# Editing a nanobody against an NTF2 family protein

How can a binder cover greasy side chains without stranding the charged groups among them? That is the problem at this site on a nuclear transport factor 2 (NTF2) family protein from Burkholderiaceae, where aromatic and aliphatic residues mingle with glutamates and arginines.

Target sequence: MPTAEQVAQAARRYAETISAGDRDGWLAGFTEDAELVEPANSAPRQGRSVFAGIFDAIQASGRRIALRPIRSIVNGNEVAVHMDVRVFLADGRVVENSVIEIFGITDDGRIARLRTFLDSTSGAAPDPRLSQDLP

Starting nanobody: QVKLQESGGGLVQPGESLTLSCAVSVRSFSNFYLGWYRQAPGKQREMVASISRGGYTNYLDSVKGRFTVSRDNTKNTVKLQMNSLKPEDTAIYYCNALIIVSIDYENYWGQGTQVTVSS

Co-folded model of the target and the binder:
């Protein structure tokens, strides 16, 4: 059983390393078979290679992602995080989102499972700026 | 393999209707934000209508009450019903599919379908 500090640290390092563009640091935070469910009602994807592919796609597109934890609640080996998301597009636009992420942490402090909740029930239309990339 | 295929464009008279359809081949279609954009010659592309993953819609002011966007998550299609068409609606209409969560960002565009409303 990981400690509460190990669980909280895992989520912080996830946010810090991707925000810093630290590929090796970010990938080291996952188990080999880590599962991603994003958003939470989608089919799971498994393997550290999924996270590597996502990181590499961010870099190849010239995007940067900044994740800022707003609030974290640890229960056992899991942490729920209210996460502010900023995506810096190559053309200079910034796209903002807010999500809830649930991290499942192993005894050695690595992420084995990540589920991300995106609010779709608010009654607000999507921000049109999210769709304004042209090919 | 991602594919967005628009159909239903054409030449019409003012006041007539068209239905645009877009078949969207993406992973997890129900989680995408979908939209219709248009671009007239010499103008910037503008959002015409969008529909969220939860079914909430947004419209360009000049088309409100005339255009209706809808989605069918079983057929993986998004449609734009265009009523009371005007010459200023003449443009290439593009289907868009967007997902952004935290680390995932996928933004796909169709090749467009021409809508021409004669003057």
């Amino acid at each position: 059983m990981p400690t509460a500090e190990q669980v909280a640290q895992a989520a912080r390092r996830y946010a810090e390393t991707i925000s810093a563009g630290d590929r090796d640091g970010w990938l080291a935070g996952f188990t080999e078979d880590a599962e991603l469910v994003e958003p939470a009602n989608s089919a799971p994807r498994q393997g550290r290679s999924v996270f590597a592919g996502i990181f590499d796609a961010i870099q190849a597109s010239g995007r940067r992602i900044a994740l800022r934890p707003i609030r974290s609640i640890v229960n056992g080996n899991e942490v729920a995080v209210h996460m502010d998301v900023r995506v810096f597009l190559a053309d200079g636009r910034v796209v903002e989102n807010s999500v809830i992420e649930i991290f499942g942490i192993t005894d050695d402090g690595r992420i084995a499972r990540l589920r991300t909740f995106l609010d779709s029930t608010s009654g607000a239309a999507p921000d049109p700026r999210l769709s304004q990339d042209l090919p | 393999q991602v594919k967005l295929q628009e159909s239903g464009g054409g030449l019409v008279q003012p006041g007539e209707s068209l239905t645009l359809s877009c078949a969207v081949s993406v992973r997890s279609f129900s989680n995408f934000y979908l939209g219709w954009y248009r671009q007239a010659p010499g103008k910037q592309r503008e959002m015409v209508a969008s529909i969220s993953r939860g079914g909430y819609t947004n419209y360009l002011d000049s088309v409100k009450g005339r255009f209706t966007v809808s989605r069918d998550n079983t057929k993986n299609t998004v449609k734009l019903q265009m009523n009371s068409l005007k010459p200023e609606d003449t443009a290439i209409y593009y289907c868009n599919a967007l997902i952004i969560v935290s680390i995932d960002y996928e933004n796909y565009w169709g090749q467009g379908t021409q809508v021409t409303v004669s003057s």

Every structure and effect on binding here is predicted by computer, and none is measured. Residues are numbered sequentially along each chain, without an antibody numbering scheme. Each step edits the nanobody and is compared with the parent sequence, the best design up to that point.

## Step 1: Y56S, S102M, Y105M

Binder Tyr56 lies against target Thr121 and Gly123, Ser102 hydrogen-bonds to target Glu38 and Glu101, and Tyr105 contacts target Arg63 and Asp133. What happens with serine at 56 and methionine at the other two?

The set is predicted to be strongly deleterious, leaving no reliable binding pose. Losing two aromatic rings and the hydroxyl at 102 may be too much at once.

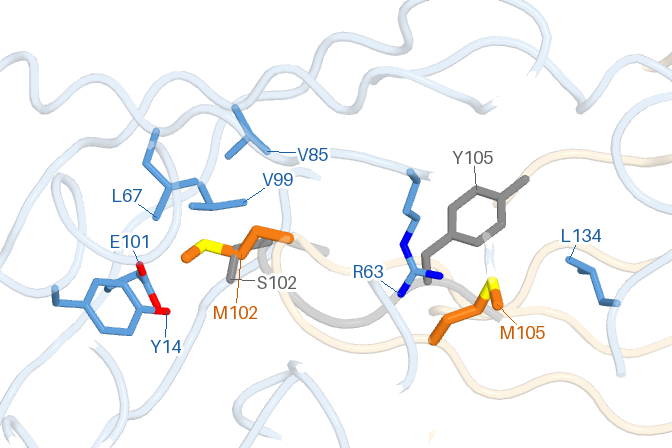
S102M and Y105M near target Arg63, Leu67 and Glu101, with old side chains gray, new ones orange and target residues blue. Here and below, any dashes link polar atoms that lie close in one sampled model; the discussion ignores those that don't recur across predictions.

## Step 2: S28T, V101R

Binder Ser28 grazes target Ser42, while Val101 nestles against target Glu38, Pro39, Thr116 and Leu118. How do threonine and arginine fare?

The prediction is strongly deleterious, with no dependable pose. Despite the nearby glutamate, a long, charged arginine probably fits this partly nonpolar spot poorly, though S28T is not tested alone.

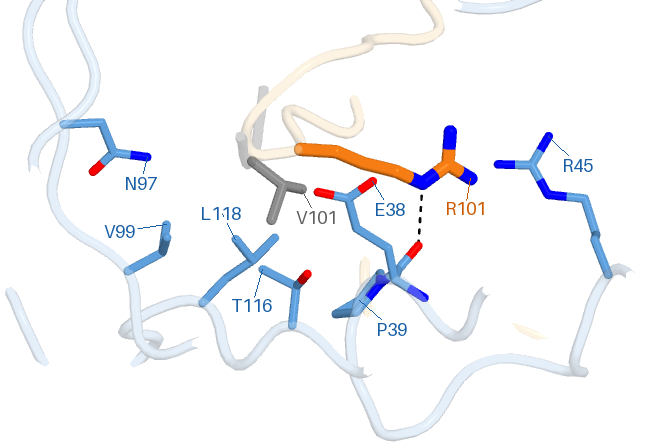
V101R beside target Glu38, Pro39 and Leu118.

## Step 3: R53T, G54S, I99Y

Binder Arg53 bonds to the backbone of target Leu118 and rests against Ser120. Gly54 brushes target Ser120, and Ile99 brushes target Pro39. What follows from replacing all three?

These edits are predicted to be neutral, so the parent stays. The new side chains make only glancing contacts. In a shifted pose, binder Tyr33 reaches target Val95 and binder Tyr37 bonds to target Arg93, perhaps offsetting the lost contacts of Arg53 and Asn31.

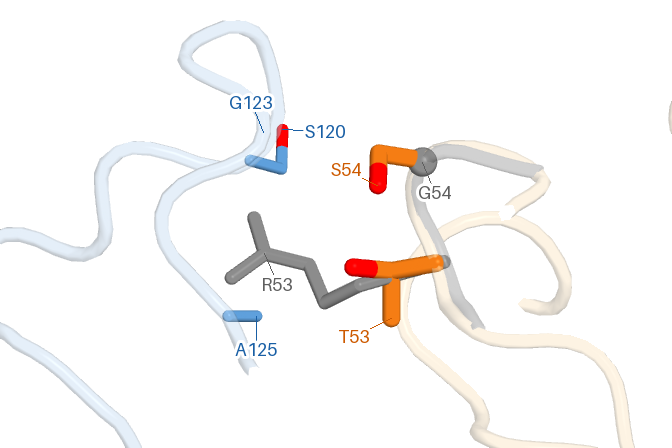
R53T and G54S near target Ser120, Gly123 and Ala125, with the old binder laid onto the new pose.

## Step 4: R27Y, R53P

Binder Arg27 sits near a like charge, target Arg45, and Arg53 holds target Leu118 and Ser120. What do tyrosine and proline do here?

A deleterious effect is predicted. Tyr27 rests against target Arg45, but Pro53 only skims target Ser120, and binder Tyr56 loses target Thr121. A looser CDR2 loop may outweigh the relief of charge repulsion.

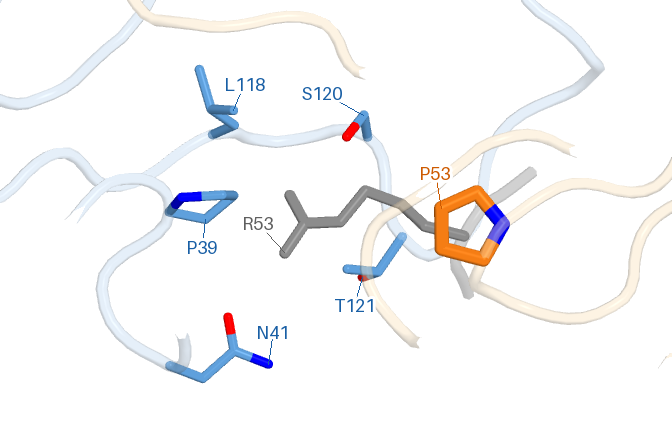
R53P near target Leu118, Ser120 and Thr121.

## Step 5: N31M, R53L, S102R

All three binder residues make hydrogen bonds to the target: Asn31 to Asn41, Arg53 to Leu118, and Ser102 to Glu38 and Glu101. Can methionine, leucine and arginine take over?

The trio is predicted to be strongly deleterious, and no trustworthy pose emerges. Arginine could complement the glutamates but may be too bulky, and the other edits each remove a polar side chain.

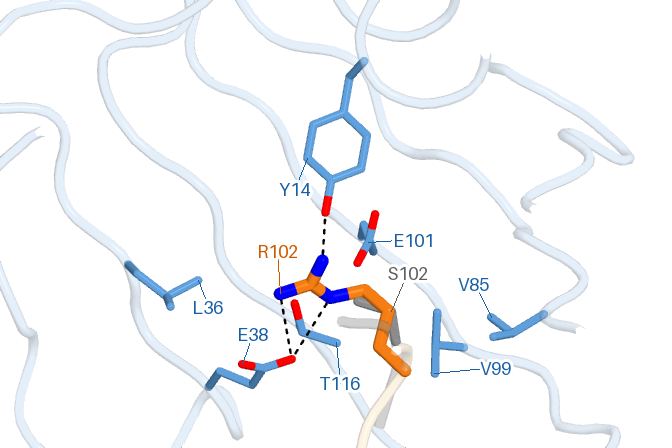
S102R among target Tyr14, Glu38 and Glu101.

## Step 6: R27Q, L98M, N107Y

Binder Arg27 is close to target Arg45, Leu98 leans on target Leu130, and Asn107 bonds to target Asp133. How does the interface respond to glutamine, methionine and tyrosine?

They are predicted to be deleterious. The pose is too uncertain for contacts to explain why.

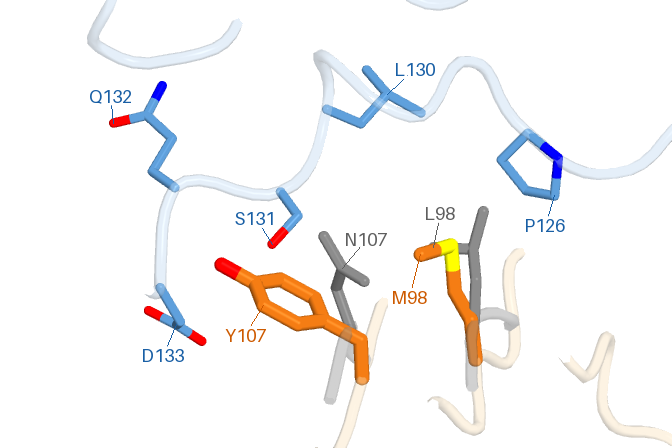
L98M and N107Y near target Leu130 and Asp133.

## Step 7: Y56W, S102A, I103V

Binder Tyr56 bonds to target Thr121, Ser102 to target Glu38 and Glu101, and Ile103 fits among target Ile18, Trp26 and Ile54. What comes of one larger and two smaller side chains?

The combination is predicted to be deleterious. Trp56 keeps only target Gly123, Ala102 makes only faint contacts, and Val103 retains target Ile54 but not Ile18 or Trp26. Lost hydrogen bonds and an underfilled pocket are both plausible causes.

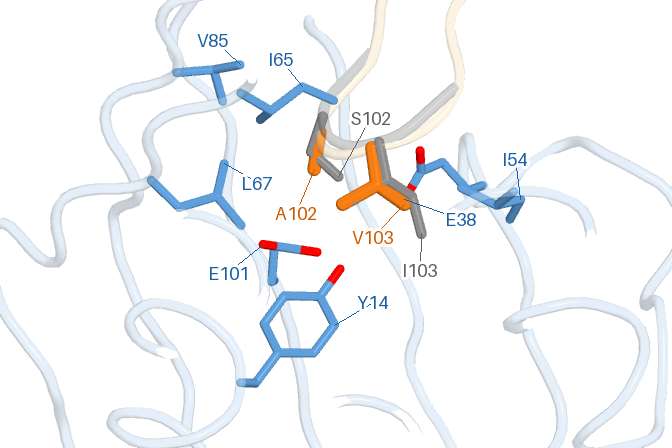
S102A and I103V near target Glu38, Ile54 and Glu101.

## Step 8: V101I, D104T

Binder Val101 contacts target Glu38, Pro39, Thr116 and Leu118. Asp104 forms a salt bridge with target Arg45 but also sits near the negative Glu38. What is the net effect of isoleucine and threonine?

The pair is predicted to be beneficial and enters the parent sequence. The pose shifts, Ile101 keeps most of valine's contacts, and Thr104 adds a hydrogen bond to target Glu38. Replacing repulsion with that bond may be worth more than the salt bridge, although the edits cannot be credited separately.

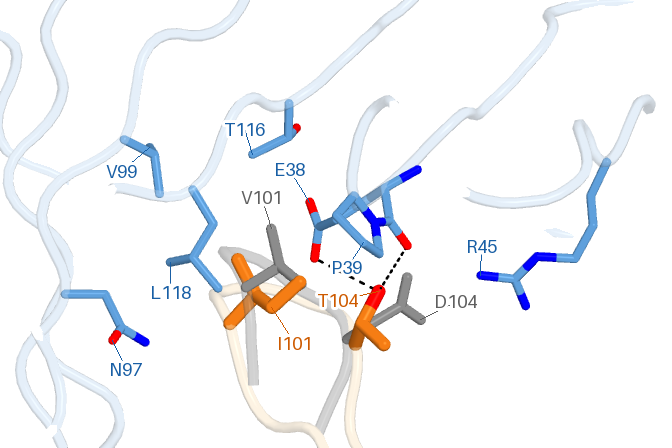
V101I and D104T beside target Glu38, Pro39, Arg45 and Leu118.

## Step 9: G54S, S102T, I103L

Binder Gly54 now has no consistent partner. Ser102 and Ile103 bond through their backbones to target Glu38, and Ile103 touches target Trp26, Leu36 and Ile54. What do three conservative edits bring?

Their predicted effect is strongly deleterious. No reliable pose remains, and the modest chemical changes offer no clear explanation.

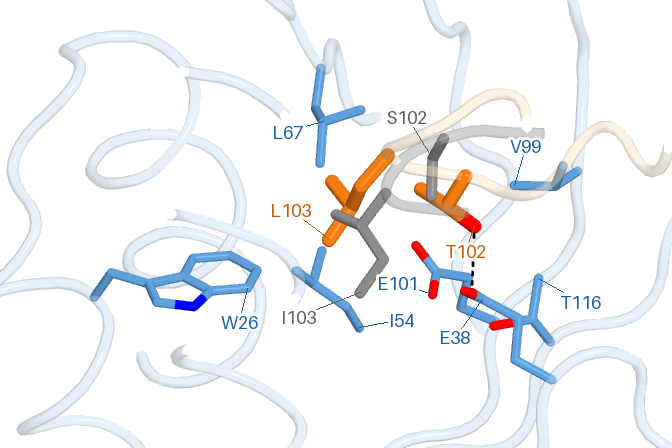
S102T and I103L near target Trp26, Glu38 and Ile54.

## Step 10: L34S, Y105I

Binder Leu34 makes no lasting target contact, whereas Tyr105 lies against target Arg63 and bonds to Asp133. How do serine and isoleucine compare?

This variant is predicted to be deleterious. Ile105 touches target Arg63 and Leu134, but the pose moves and binder residues 101 and 102 lose their backbone bonds to target Asn97 and Glu38. Ser34 stays away from the target, yet could unsettle the nanobody's core.

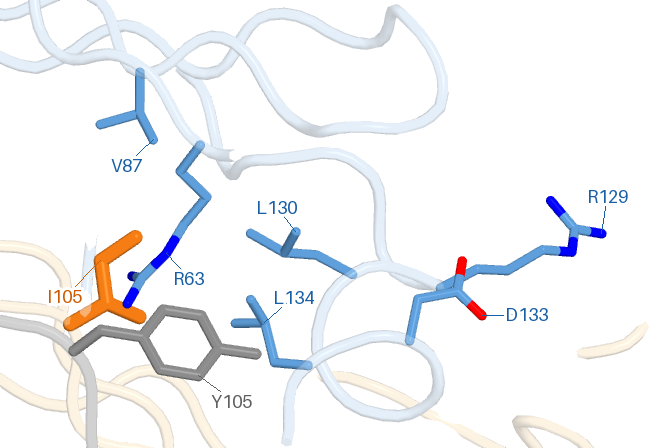
Y105I near target Arg63, Asp133 and Leu134.

## Step 11: R53G, Y56F, N96K

Binder Arg53 now bonds to target Asn97, while Tyr56 and Asn96 lack regular partners. What happens with glycine, phenylalanine and lysine?

A strongly deleterious result is predicted, without a credible pose. Glycine gives up the bond and lysine introduces a charge, but the cause remains unresolved.

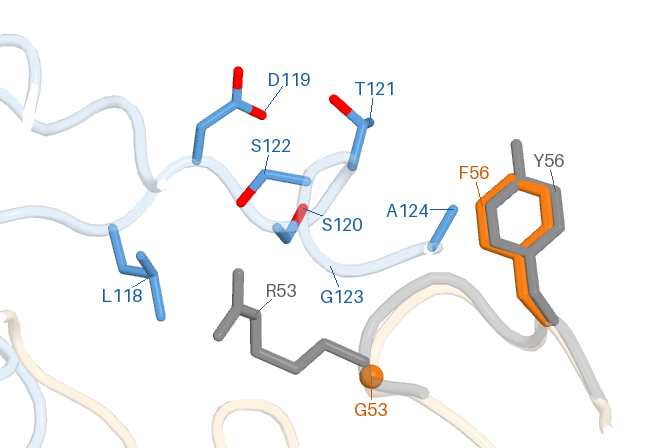
R53G and Y56F near target Leu118 to Ala124, with the variant laid onto the parent's pose.

## Step 12: S102T, I103L, N107E

Binder Ser102 and Ile103 hold target Glu38 through their backbones, Ile103 sits in the target's Trp26 pocket, and Asn107 grazes target Asp133. What do threonine and leucine do alongside a glutamate?

Together they are predicted to be beneficial, and all three carry forward. In a shifted pose, Thr102 meets target Leu67 and Glu101, Leu103 adds target Phe51, and Glu107 forms a salt bridge with target Arg93. Step 9 had the same parent and differs only in having G54S instead of N107E, so the salt bridge may help seat the loop.

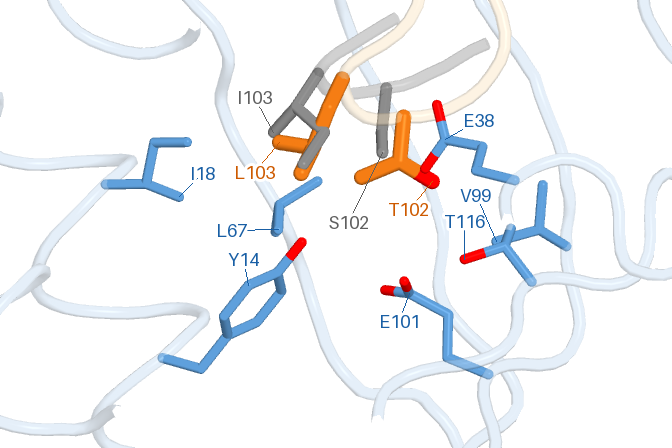
S102T and I103L near target Ile18, Glu38, Leu67 and Glu101.

## Step 13: S30G, G54S, I99L

Binder Gly54 now shares a backbone hydrogen bond with target Ser120, while Ser30 and Ile99 make no persistent contact. What is the effect of editing these three?

It is predicted to be beneficial, and this becomes the parent sequence. Gly30 and Leu99 remain off the interface. Ser54 rests against target Thr121, and binder Arg53 gains bonds to the backbone of target Ser120 and Ser122, suggesting a better seated CDR2. G54S also appeared in steps 3 and 9, so its value probably depends on context.

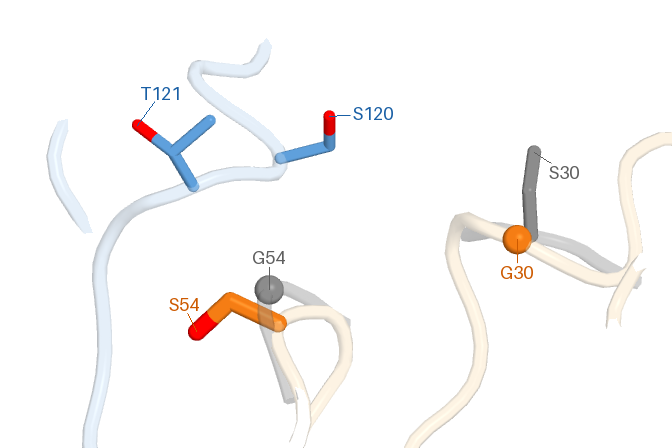
S30G and G54S, shown with target Ser120 and Thr121.

## Step 14: R53A, N58K, T102N

Binder Arg53 bonds to target Asn97, Asp119, Ser120 and Ser122. Asn58 bonds to the backbone of target Ala125, and Thr102 touches target Leu67. How do alanine, lysine and asparagine fare?

The prediction is deleterious. Asn102 gains bonds to target Tyr14 and Glu101, but Ala53 loses contact and Lys58 only brushes target Asp127. The CDR2 losses probably outweigh the gain.

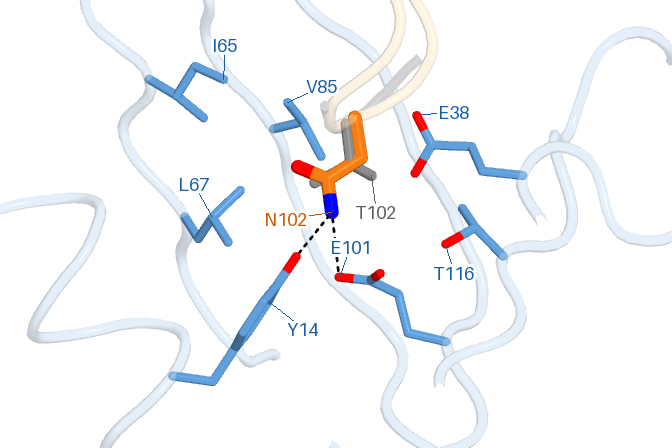
T102N among target Tyr14, Glu38, Val85 and Glu101.

## Step 15: N58F, L98W, T104K

Binder Asn58 bonds to target Ala125, Leu98 skims target Leu89, Arg93 and Val95, and Thr104 bonds to target Glu38. What do three larger side chains do?

They are predicted to be strongly deleterious. Trp98 gains contact with target Val95, Pro126 and Pro128, but may displace binder Tyr33, which loses target Val95, Glu96 and Asn97. Phe58 finds no partner, and Lys104 loses the Glu38 bonds and lies near the like-charged target Arg45.

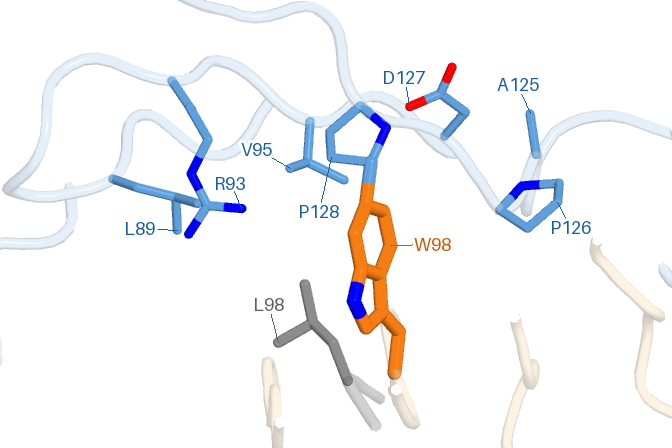
L98W near target Val95, Pro126 and Pro128.

## Step 16: S52R, N96D, I100V

Binder Ser52 rests against target Ala125, Asn96 grazes target Arg93, and Ile100 covers target Val87, Leu89 and Val95. What results from two new charges and a shorter side chain?

The edits are predicted to be deleterious. Asp96 forms a salt bridge with target Arg93, but Arg52 gives up target Ala125 and Val100 no longer reaches target Leu89. The pose shifts and binder Tyr33 again loses its strand contacts, apparently more than one salt bridge can repay.

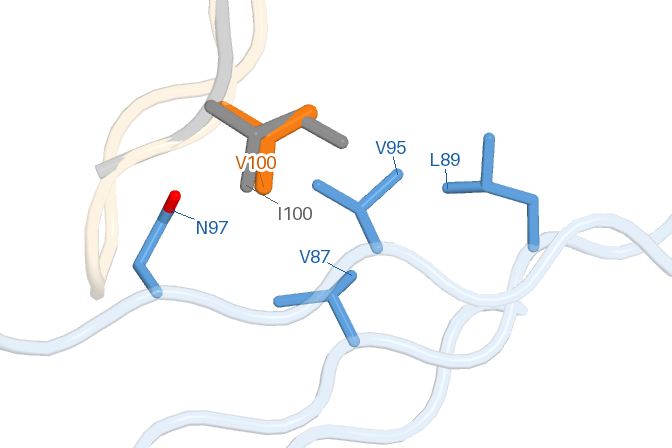
I100V against target Val87, Leu89, Val95 and Asn97.

## Step 17: N96V, L98G, L103Q

Binder Asn96 and Leu98 lightly touch the target around Arg93, and Leu103 sits among target Trp26, Leu36 and Ile54. How are valine, glycine and glutamine received?

A strongly deleterious effect is predicted, with no convincing pose. Burying a polar amide in a hydrophobic pocket is a likely cost, and glycine may also loosen CDR3.

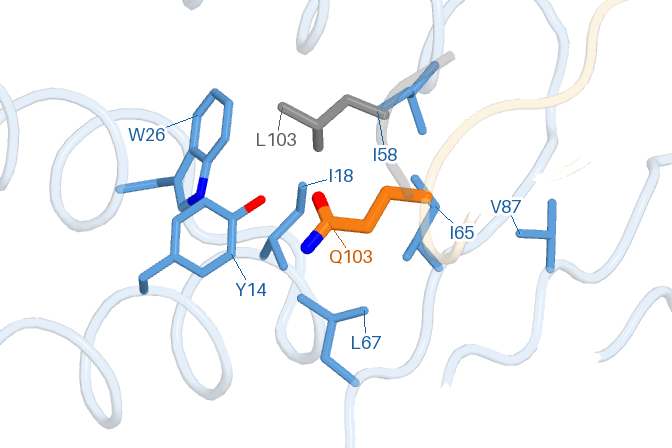
L103Q near target Ile18, Trp26 and Leu67, with the variant laid onto the parent's pose.

## What this target wants

The best design comes from step 13 and carries S30G, G54S, I99L, V101I, S102T, I103L, D104T and N107E. It is predicted to bind far better than the start, with a confidently modelled interface.

Final nanobody: QVKLQESGGGLVQPGESLTLSCAVSVRSFGNFYLGWYRQAPGKQREMVASISRSGYTNYLDSVKGRFTVSRDNTKNTVKLQMNSLKPEDTAIYYCNALLIITLTYEEYWGQGTQVTVSS

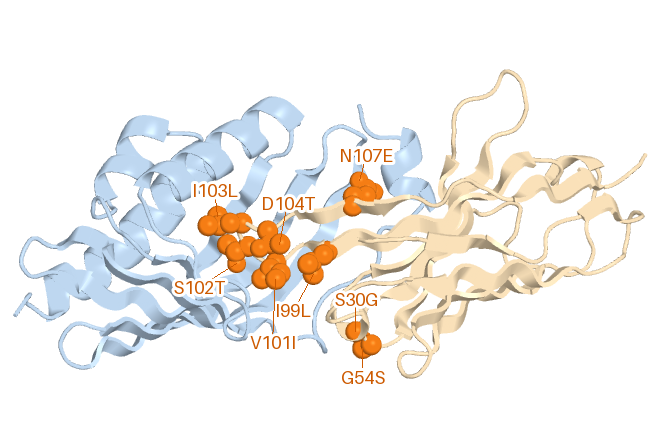
The final complex, with the target pale blue, the binder pale orange and side chains that differ from the start as orange spheres.

Because edits came in groups, preferences at single positions are inferences. The predictions favor a CDR3 whose backbone bonds to target Asn97 through positions 100 and 101, and to target Glu38 through 102 to 104. Its side chains should be aliphatic at 100, 101 and 103, with enough length at 100 to reach target Leu89 and at 103 to reach target Trp26. Small hydroxyl-bearing residues suit 102 and 104. Tyr105 covers target Arg63 and Leu89, and an acid at 107 pairs with target Arg93.

Outside CDR3, the favored design keeps Tyr33 against target Val95 to Asn97 and Met47 against target Pro126 to Pro128. Polar CDR2 residues, especially Arg53 and Asn58, bond to the backbone of the target loop from Asp119 to Pro126.

The predictions argue against long side chains at 102, positive charge at 101 or 104, a shorter or polar residue at 103, and any new contact that comes at the expense of this hydrogen-bond network.